# Binding a DUF1878 protein, side chain by side chain

A tyrosine near the end of the chain lends its broad aromatic ring to this site on a DUF1878 domain-containing protein from Bacillaceae. A 93-residue minibinder faces the site with its first and third helices. All structures and outcomes here are computed predictions, untested by experiment.

Target sequence: METIEERVERLEFYNELTVKSIDLSAYPFYALIMENKLTEEEMQETEELCTRLAKKYEVMQEEGFVHYTALLIEFAGMLTPKLKPRQAIMALRDQDLFLPLMKKLYELSLTYE

Starting binder: SEERRYLAGEYEAMEFGGRAILKQYERAYAEDGEEEMAELAAGLREIVRRVPAIKRELRDGDEDDEEFARAARALLAEMKRLIARLLAKLLAR

Predicted complex (target, then binder):
Amino acid sequence: METIEERVERLEFYNELTVKSIDLSAYPFYALIMENKLTEEEMQETEELCTRLAKKYEVMQEEGFVHYTALLIEFAGMLTPKLKPRQAIMALRDQDLFLPLMKKLYELSLTYE
Amino acid sequence: SEERRYLAGEYEAMEFGGRAILKQYERAYAEDGEEEMAELAAGLREIVRRVPAIKRELRDGDEDDEEFARAARALLAEMKRLIARLLAKLLAR
């Protein structure tokens, strides 16, 4: 009978084979999740943050705002410390997640070099 | 007045953003951060602490108090500068 430790080792081996078999260049955000060992909850929190900010961005655009720096401040301040903010923005953008927001956040981030 | 409403709104936005940046700084850097970052965070923390009183004075105070209005604008500018510096550090990670 397989022990829990033996099961984990077998599953880790299968995961390595799976990762080798797929092209993660198409999924840079998921690659970032795995590289930084985010839990499912941390991934969900990140997605919820982006959803909230994307809605806020839409409202601000409809109301005629032209300055969106507050969105970048909130993103960088609320993002899990496991992820680097600019790296997360690029990964989300390149996976086509929250694209209008991520394009704006990337643009804004360049002014803070 | 219109200027006072504008300032109060700016302080509210910067208070929210400032608390978020401070929380991220504490999570990411507080034990291993640079002395410069610690000084920026301490300065921002102090301004954030004062914001509720400033918002009350902007709302309820003498609308003709130009000295207060000038001081409030200057402090808001300093608050924004500290947030920008900390944000730049967080983005550079």

Each trial mutates the baseline, meaning the best design so far. Target residues are labelled as such, and all others belong to the binder.

## The hydrophobic face of helices 1 and 3

Q: L87, in helix 3, nestles against target L72, I73 and Y112. Does L87->Q gain or lose affinity compared with the starting design?

A: It loses a great deal of predicted affinity, and the binder has no reliable placement. Glutamine's polar amide probably pays to shed water in a hydrophobic patch that offers little in return.

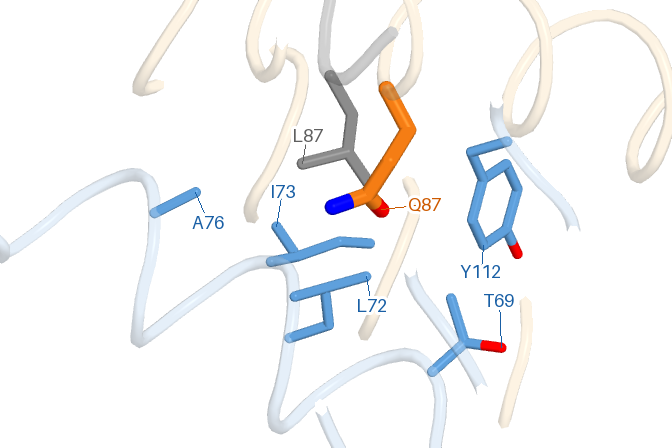
L87->Q near target L72, I73 and Y112, with the old side chain gray, the new one orange and target residues blue. Here and below, any dashes link polar atoms that lie close in one sampled model; only those that persist from model to model count as bonds in the text.

Q: In helix 1, I21 rests on target I73, and R27 on target P81. Could you tell me whether I21->S + R27->V improves affinity?

A: No, predicted affinity drops, and the binding geometry becomes uncertain. Serine gives up hydrophobic surface and valine lacks arginine's reach, so either mutation could be responsible.

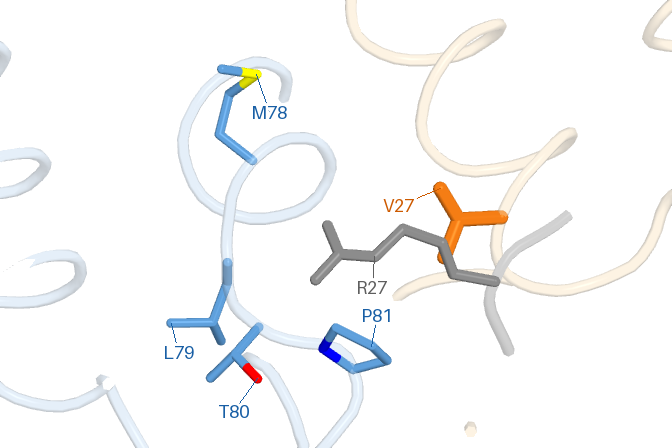
R27->V beside target M78, L79, T80 and P81.

Q: I21->L rearranges the branching of the side chain that meets target I73. True or false: it would outperform the baseline?

A: True, it is predicted to bind better and becomes the baseline. L21 reaches target A76 as well as I73, and R27 gains a hydrogen bond to the backbone of target L79, although A84 leaves target Y112. Leucine branches farther from the backbone than isoleucine, which may let the helix settle more comfortably.

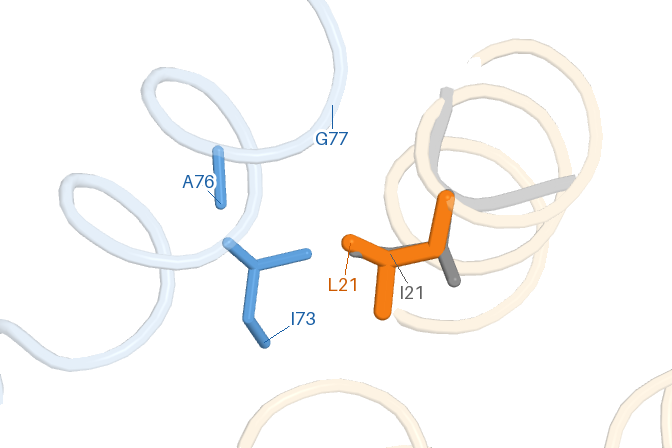
I21->L with target I73, A76 and G77.

## Helix 1 near target E74

Q: F16 lies against target E74, and L21 against target I73 and A76. Does F16->N + L21->A gain or lose affinity?

A: It loses predicted affinity. N16 only grazes target K56, and A21 scarcely reaches target I73. Q24 and R27 lose hydrogen bonds to the target backbone, while A84 meets target Y112 and R93 meets target P85. The smaller side chains may let the binder shift, but their effects cannot be separated.

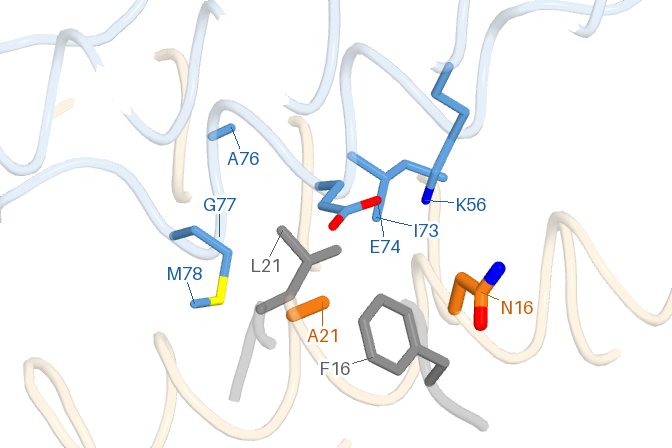
F16->N + L21->A near target K56, I73, E74 and A76.

Q: F16->K replaces the ring lying on acidic target E74 with a positively charged side chain. Would you tell me whether affinity improves?

A: No, modelled affinity drops. K16 ends up near target K56, also positive, and R27 loses its hydrogen bond to target L79. Repulsion and the missing ring both plausibly contribute. When choosing a charge, the neighbours of a potential partner matter too.

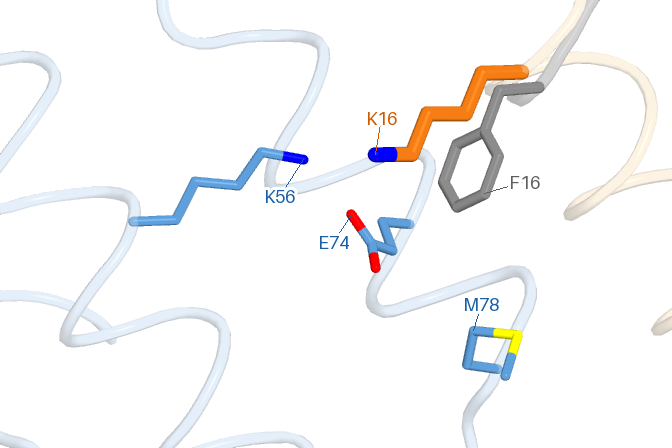
F16->K among target K56, E74 and M78.

## The target loop and the patch around target Y112

Q: Q24 covers target G77 and hydrogen-bonds to the backbone of target A76 and L79. L91, in helix 3, contacts target L72, S109 and Y112. True or false: Q24->L + L91->Q would outperform the baseline?

A: False, it is predicted to bind far worse, with no dependable docked structure. Leucine's side chain cannot form hydrogen bonds, and glutamine brings polarity to a largely hydrophobic patch. Either mismatch might account for the loss.

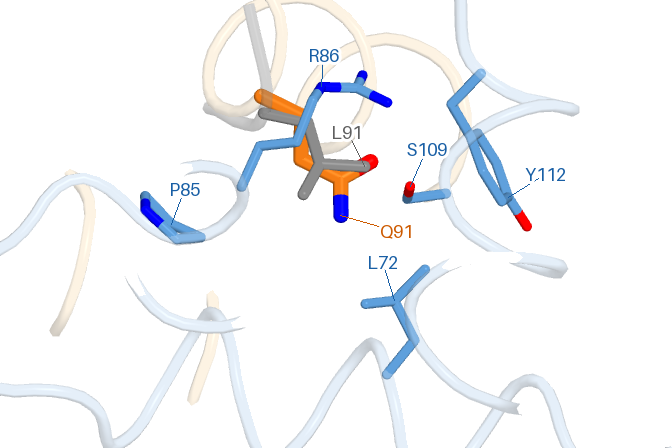
L91->Q near target L72, S109 and Y112, with the variant overlaid on the earlier design's pose.

Q: L87 now contacts target L72 and Y112, and A88 also meets that tyrosine. Does L87->A + A88->I raise or lower affinity?

A: Predicted affinity falls sharply, and no trustworthy complex emerges. Alanine may leave a hollow that a larger neighbour cannot fill, or isoleucine may crowd the tyrosine.

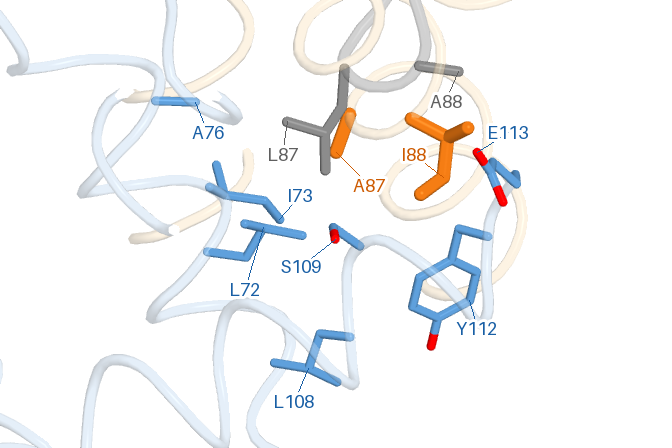
L87->A + A88->I facing target L72, I73 and Y112.

Q: A88 and L91 share target Y112, with L91 also reaching target L72 and S109. May I ask whether A88->E + L91->A improves affinity?

A: No, computed affinity drops steeply, and the binder's position is unresolved. Losing leucine's bulk is a likely cause, though a negative charge beside the ring, near target E113, could also hurt.

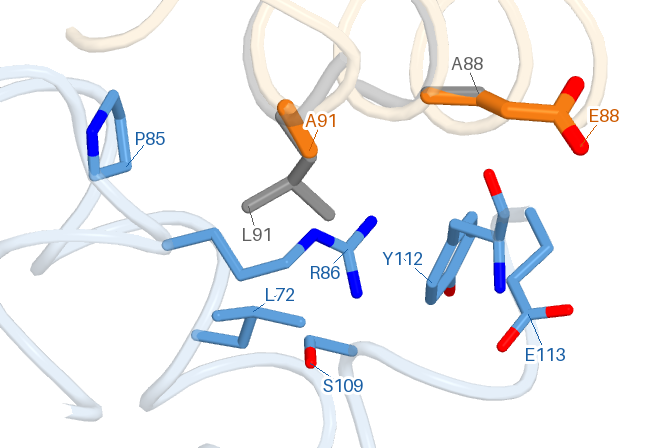
A88->E + L91->A near target L72, Y112 and E113, with the variant superimposed on the earlier design's pose.

## Over target G77

Q: A20, in helix 1, sits over target G77. True or false: A20->I would bind better than the baseline?

A: True, by a large predicted margin, and it becomes the baseline. I20 spans target E74, G77 and M78. Glycine has no side chain, so it probably leaves a hollow that isoleucine fills better than alanine. The gain comes despite lost contacts between L21 and target A76, I83 and target I73, and the R93 backbone and target K84.

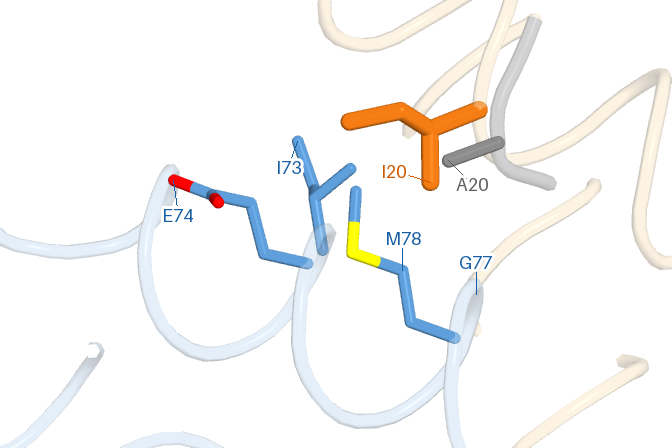
A20->I over target E74, G77 and M78.

## The binder's tail and outer surface

Q: R93, the binder's last residue, brushes target K84. Does R93->K gain or lose affinity?

A: Neither; predicted affinity is about the same, and the baseline keeps R93. Lysine makes a similarly faint contact with the same charge, so the target presumably sees little difference.

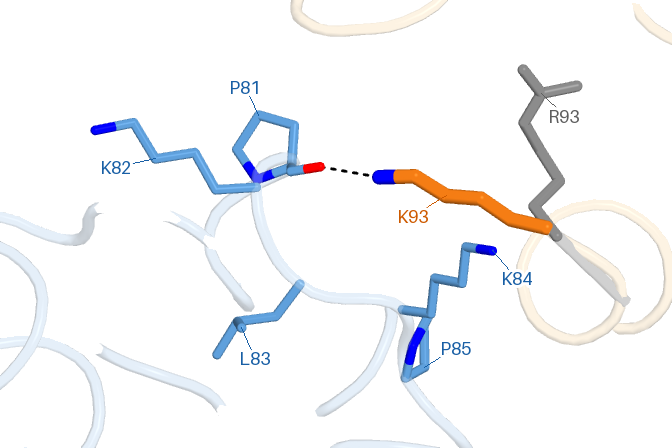
R93->K near target P81, K84 and P85.

Q: R70, in helix 3, has no lasting contact with the target. Could you say whether R70->E improves affinity?

A: No, modelled affinity is steady, and R70 stays. E70 is equally remote, which probably explains why reversing the charge is tolerated. A84 regains contact with target Y112, to no evident benefit.

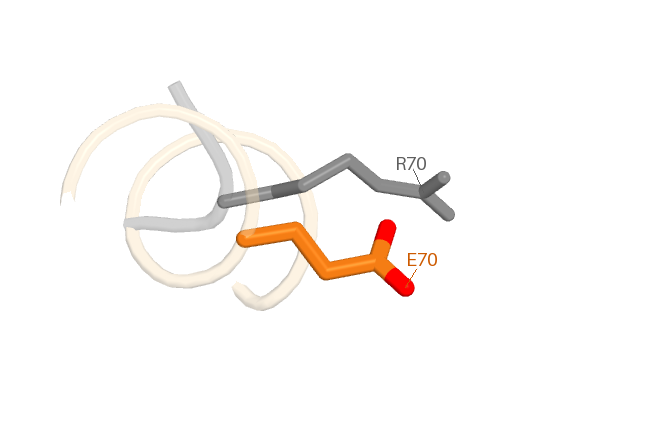
R70->E, with no target residue close enough to draw.

## Helix 1 along target I73 and G77

Q: L21 leans on target I73. True or false: L21->W would outperform the baseline?

A: False, its predicted binding is much weaker. W21 only skims target I73, Q24 loses its hydrogen bond to target A76, and R27 lets go of target L79 and P81. Contacts gained elsewhere, including E10 with target H67, do not compensate. Tryptophan seems too bulky to sit where leucine does.

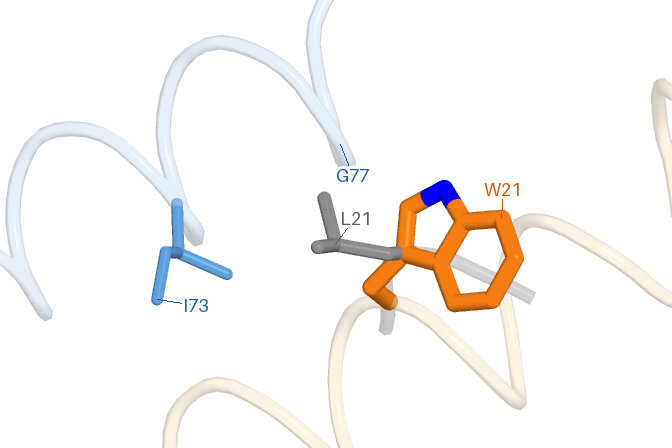
L21->W beside target I73 and G77.

Q: I20 covers target E74, G77 and M78. Is affinity gained or lost with I20->S?

A: Much of the predicted affinity is lost. S20 retains only target G77, and L87 leaves target I73. L21 and I83 recover contacts they have in the A20 design, but a small polar side chain apparently leaves the hollow over the glycine underfilled.

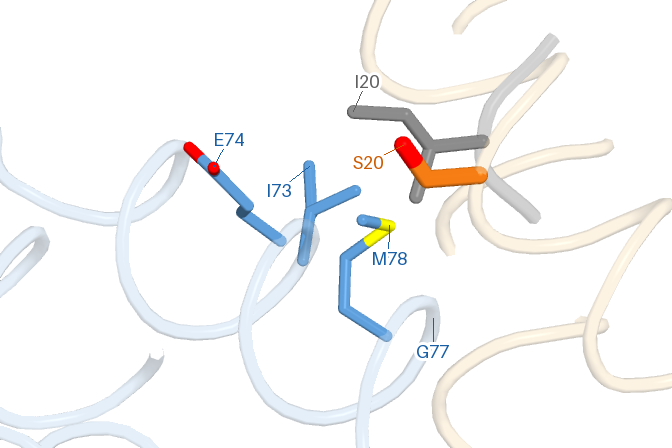
I20->S over target E74, G77 and M78.

Q: L21->V shortens the side chain resting on target I73. Would you tell me whether affinity improves?

A: No, computed affinity drops heavily, and the binder cannot be placed with confidence. Valine is hydrophobic, but it is short and branches next to the backbone, as isoleucine does. Together, the variants at position 21 suggest a need for leucine's particular length and shape.

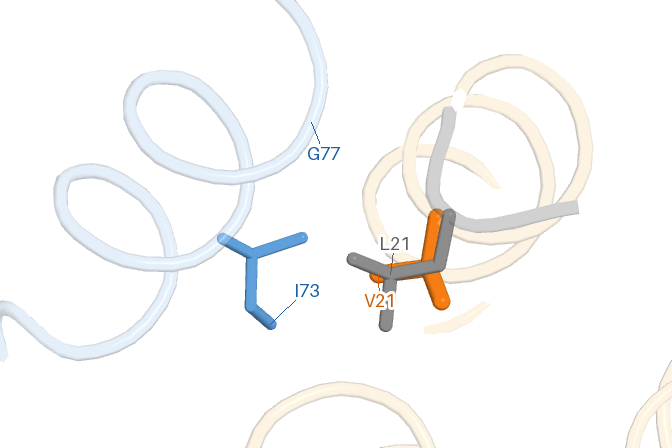
L21->V beside target I73 and G77.

## Around the target loop

Q: L90, in helix 3, lightly contacts target P85, while R93 brushes target K84. True or false: L90->I + R93->Q would outperform the baseline?

A: True, it is predicted to bind better, and both mutations enter the baseline. I90 grazes target A76 and P85, and Q93 stays in faint contact with target K84. Such light contacts explain little. A better fit at position 90 or less positive charge near the target lysine could help, but neither is tested alone.

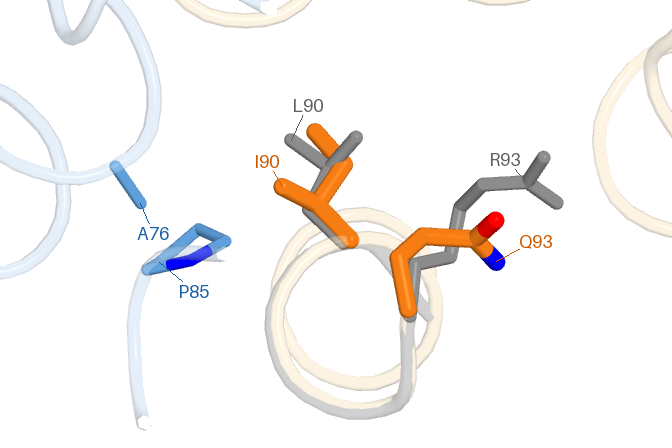
L90->I + R93->Q with target A76 and P85.

Q: Q24 lies over target G77 and hydrogen-bonds to the backbone of target A76 and L79. Does Q24->H gain or lose affinity?

A: It loses predicted affinity. H24 keeps the contacts with target A76 and G77 but misses target L79. R27 shifts a hydrogen bond from the backbone of target M78 to that of target G77, and L87 leaves target I73. A rigid ring probably cannot bridge the backbone groups as glutamine's flexible side chain does.

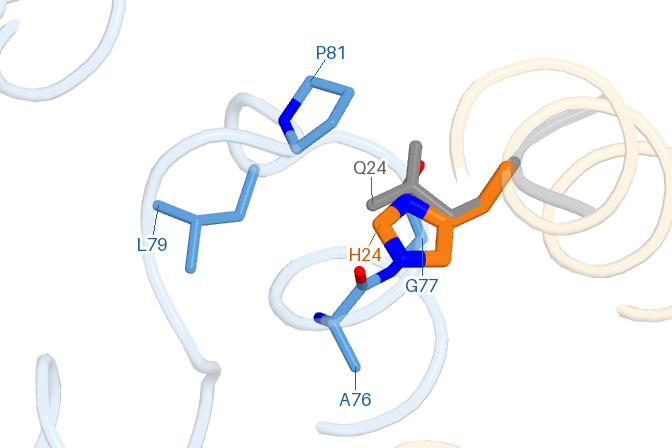
Q24->H beside target A76, G77 and L79.

## The flanks of the interface

Q: I83, in helix 3, only just reaches target I73. May I ask whether I83->L improves affinity?

A: No, predicted affinity holds steady, and I83 stays. L83 sits more firmly against target I73, but L87 loses its contact there, so the changes may cancel.

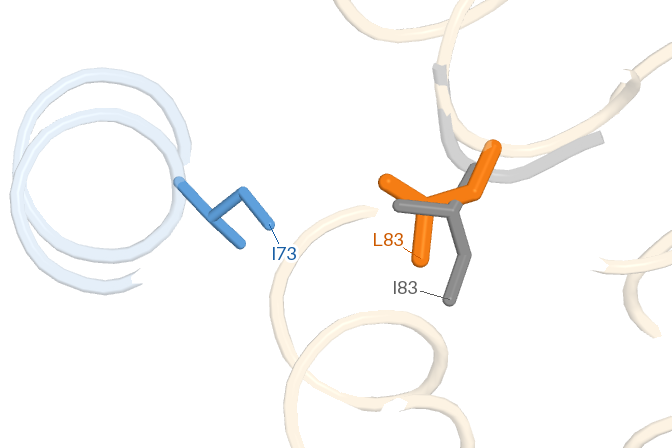
I83->L next to target I73.

Q: A28, in helix 1, rests against target P81. True or false: A28->W would bind better than the baseline?

A: False, it is expected to bind worse. W28 contacts target P81 and K84, but R27 loses its hydrogen bonds to the backbone of target M78 and L79. The large ring probably gains surface at the cost of displacing its neighbour.

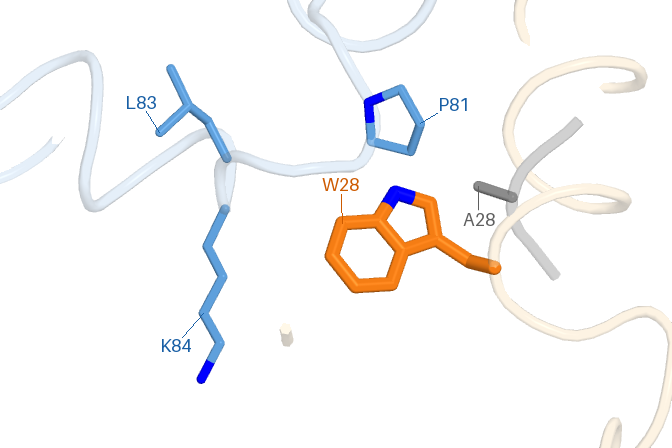
A28->W near target P81, L83 and K84.

Q: L91 fits against target L72, S109 and Y112, and its backbone hydrogen-bonds to target R86. Does L91->V gain or lose affinity?

A: It loses modelled affinity. V91 keeps target L72 and S109, but loses target Y112 and the bond to target R86. Valine appears too short to span the patch.

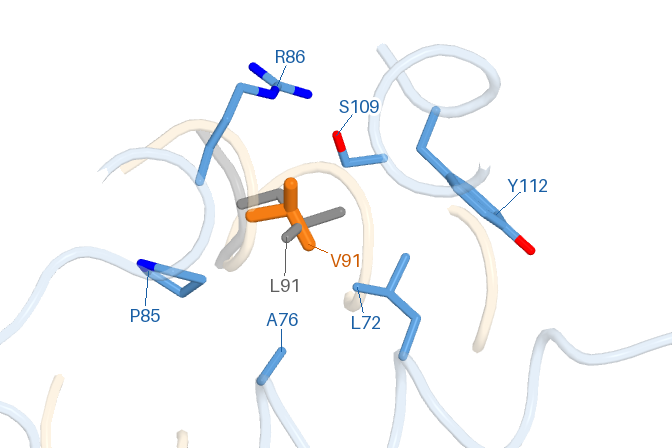
L91->V among target L72, R86, S109 and Y112.

## The whole interface

The best design overall carries A20->I + I21->L + L90->I + R93->Q and is predicted to bind far better than the start, with a confidently modelled interface.

Final binder: SEERRYLAGEYEAMEFGGRILLKQYERAYAEDGEEEMAELAAGLREIVRRVPAIKRELRDGDEDDEEFARAARALLAEMKRLIARLLAKILAQ

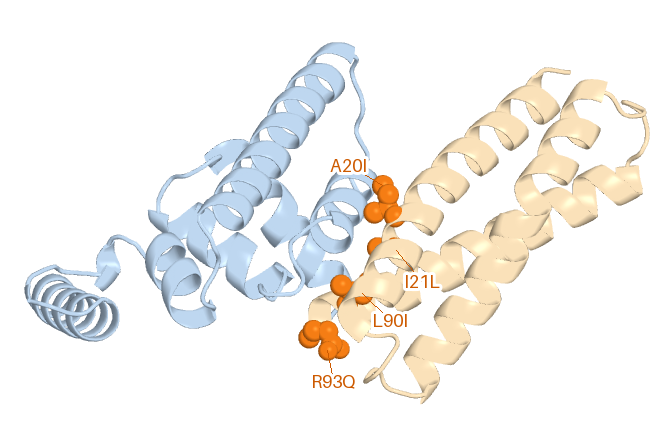
The final complex, with the target pale blue, the binder pale orange and side chains that differ from the start as orange spheres.

The predictions favor closely fitted hydrophobic side chains on both contacting helices. On helix 1, that means isoleucine at 20 over target G77 and leucine at 21 against target I73, with F16 lying along target E74. On helix 3, leucines at 87 and 91 cover target L72 and Y112, with a small alanine at 88, although position 88 is never varied alone.

At the target loop, the predictions favor polar side chains that reach the backbone: Q24 for target A76 and L79, and R27 for target M78 and L79, with a small A28 leaving room. I90 and Q93 are favored as a pair, while the mutations tried at 70 and 83 make little difference.

The predictions argue against polar replacements at 20 or 87, shorter side chains at 20, 21 or 91, tryptophan at 21 or 28, histidine at 24, and a positive charge at 16 beside target K56.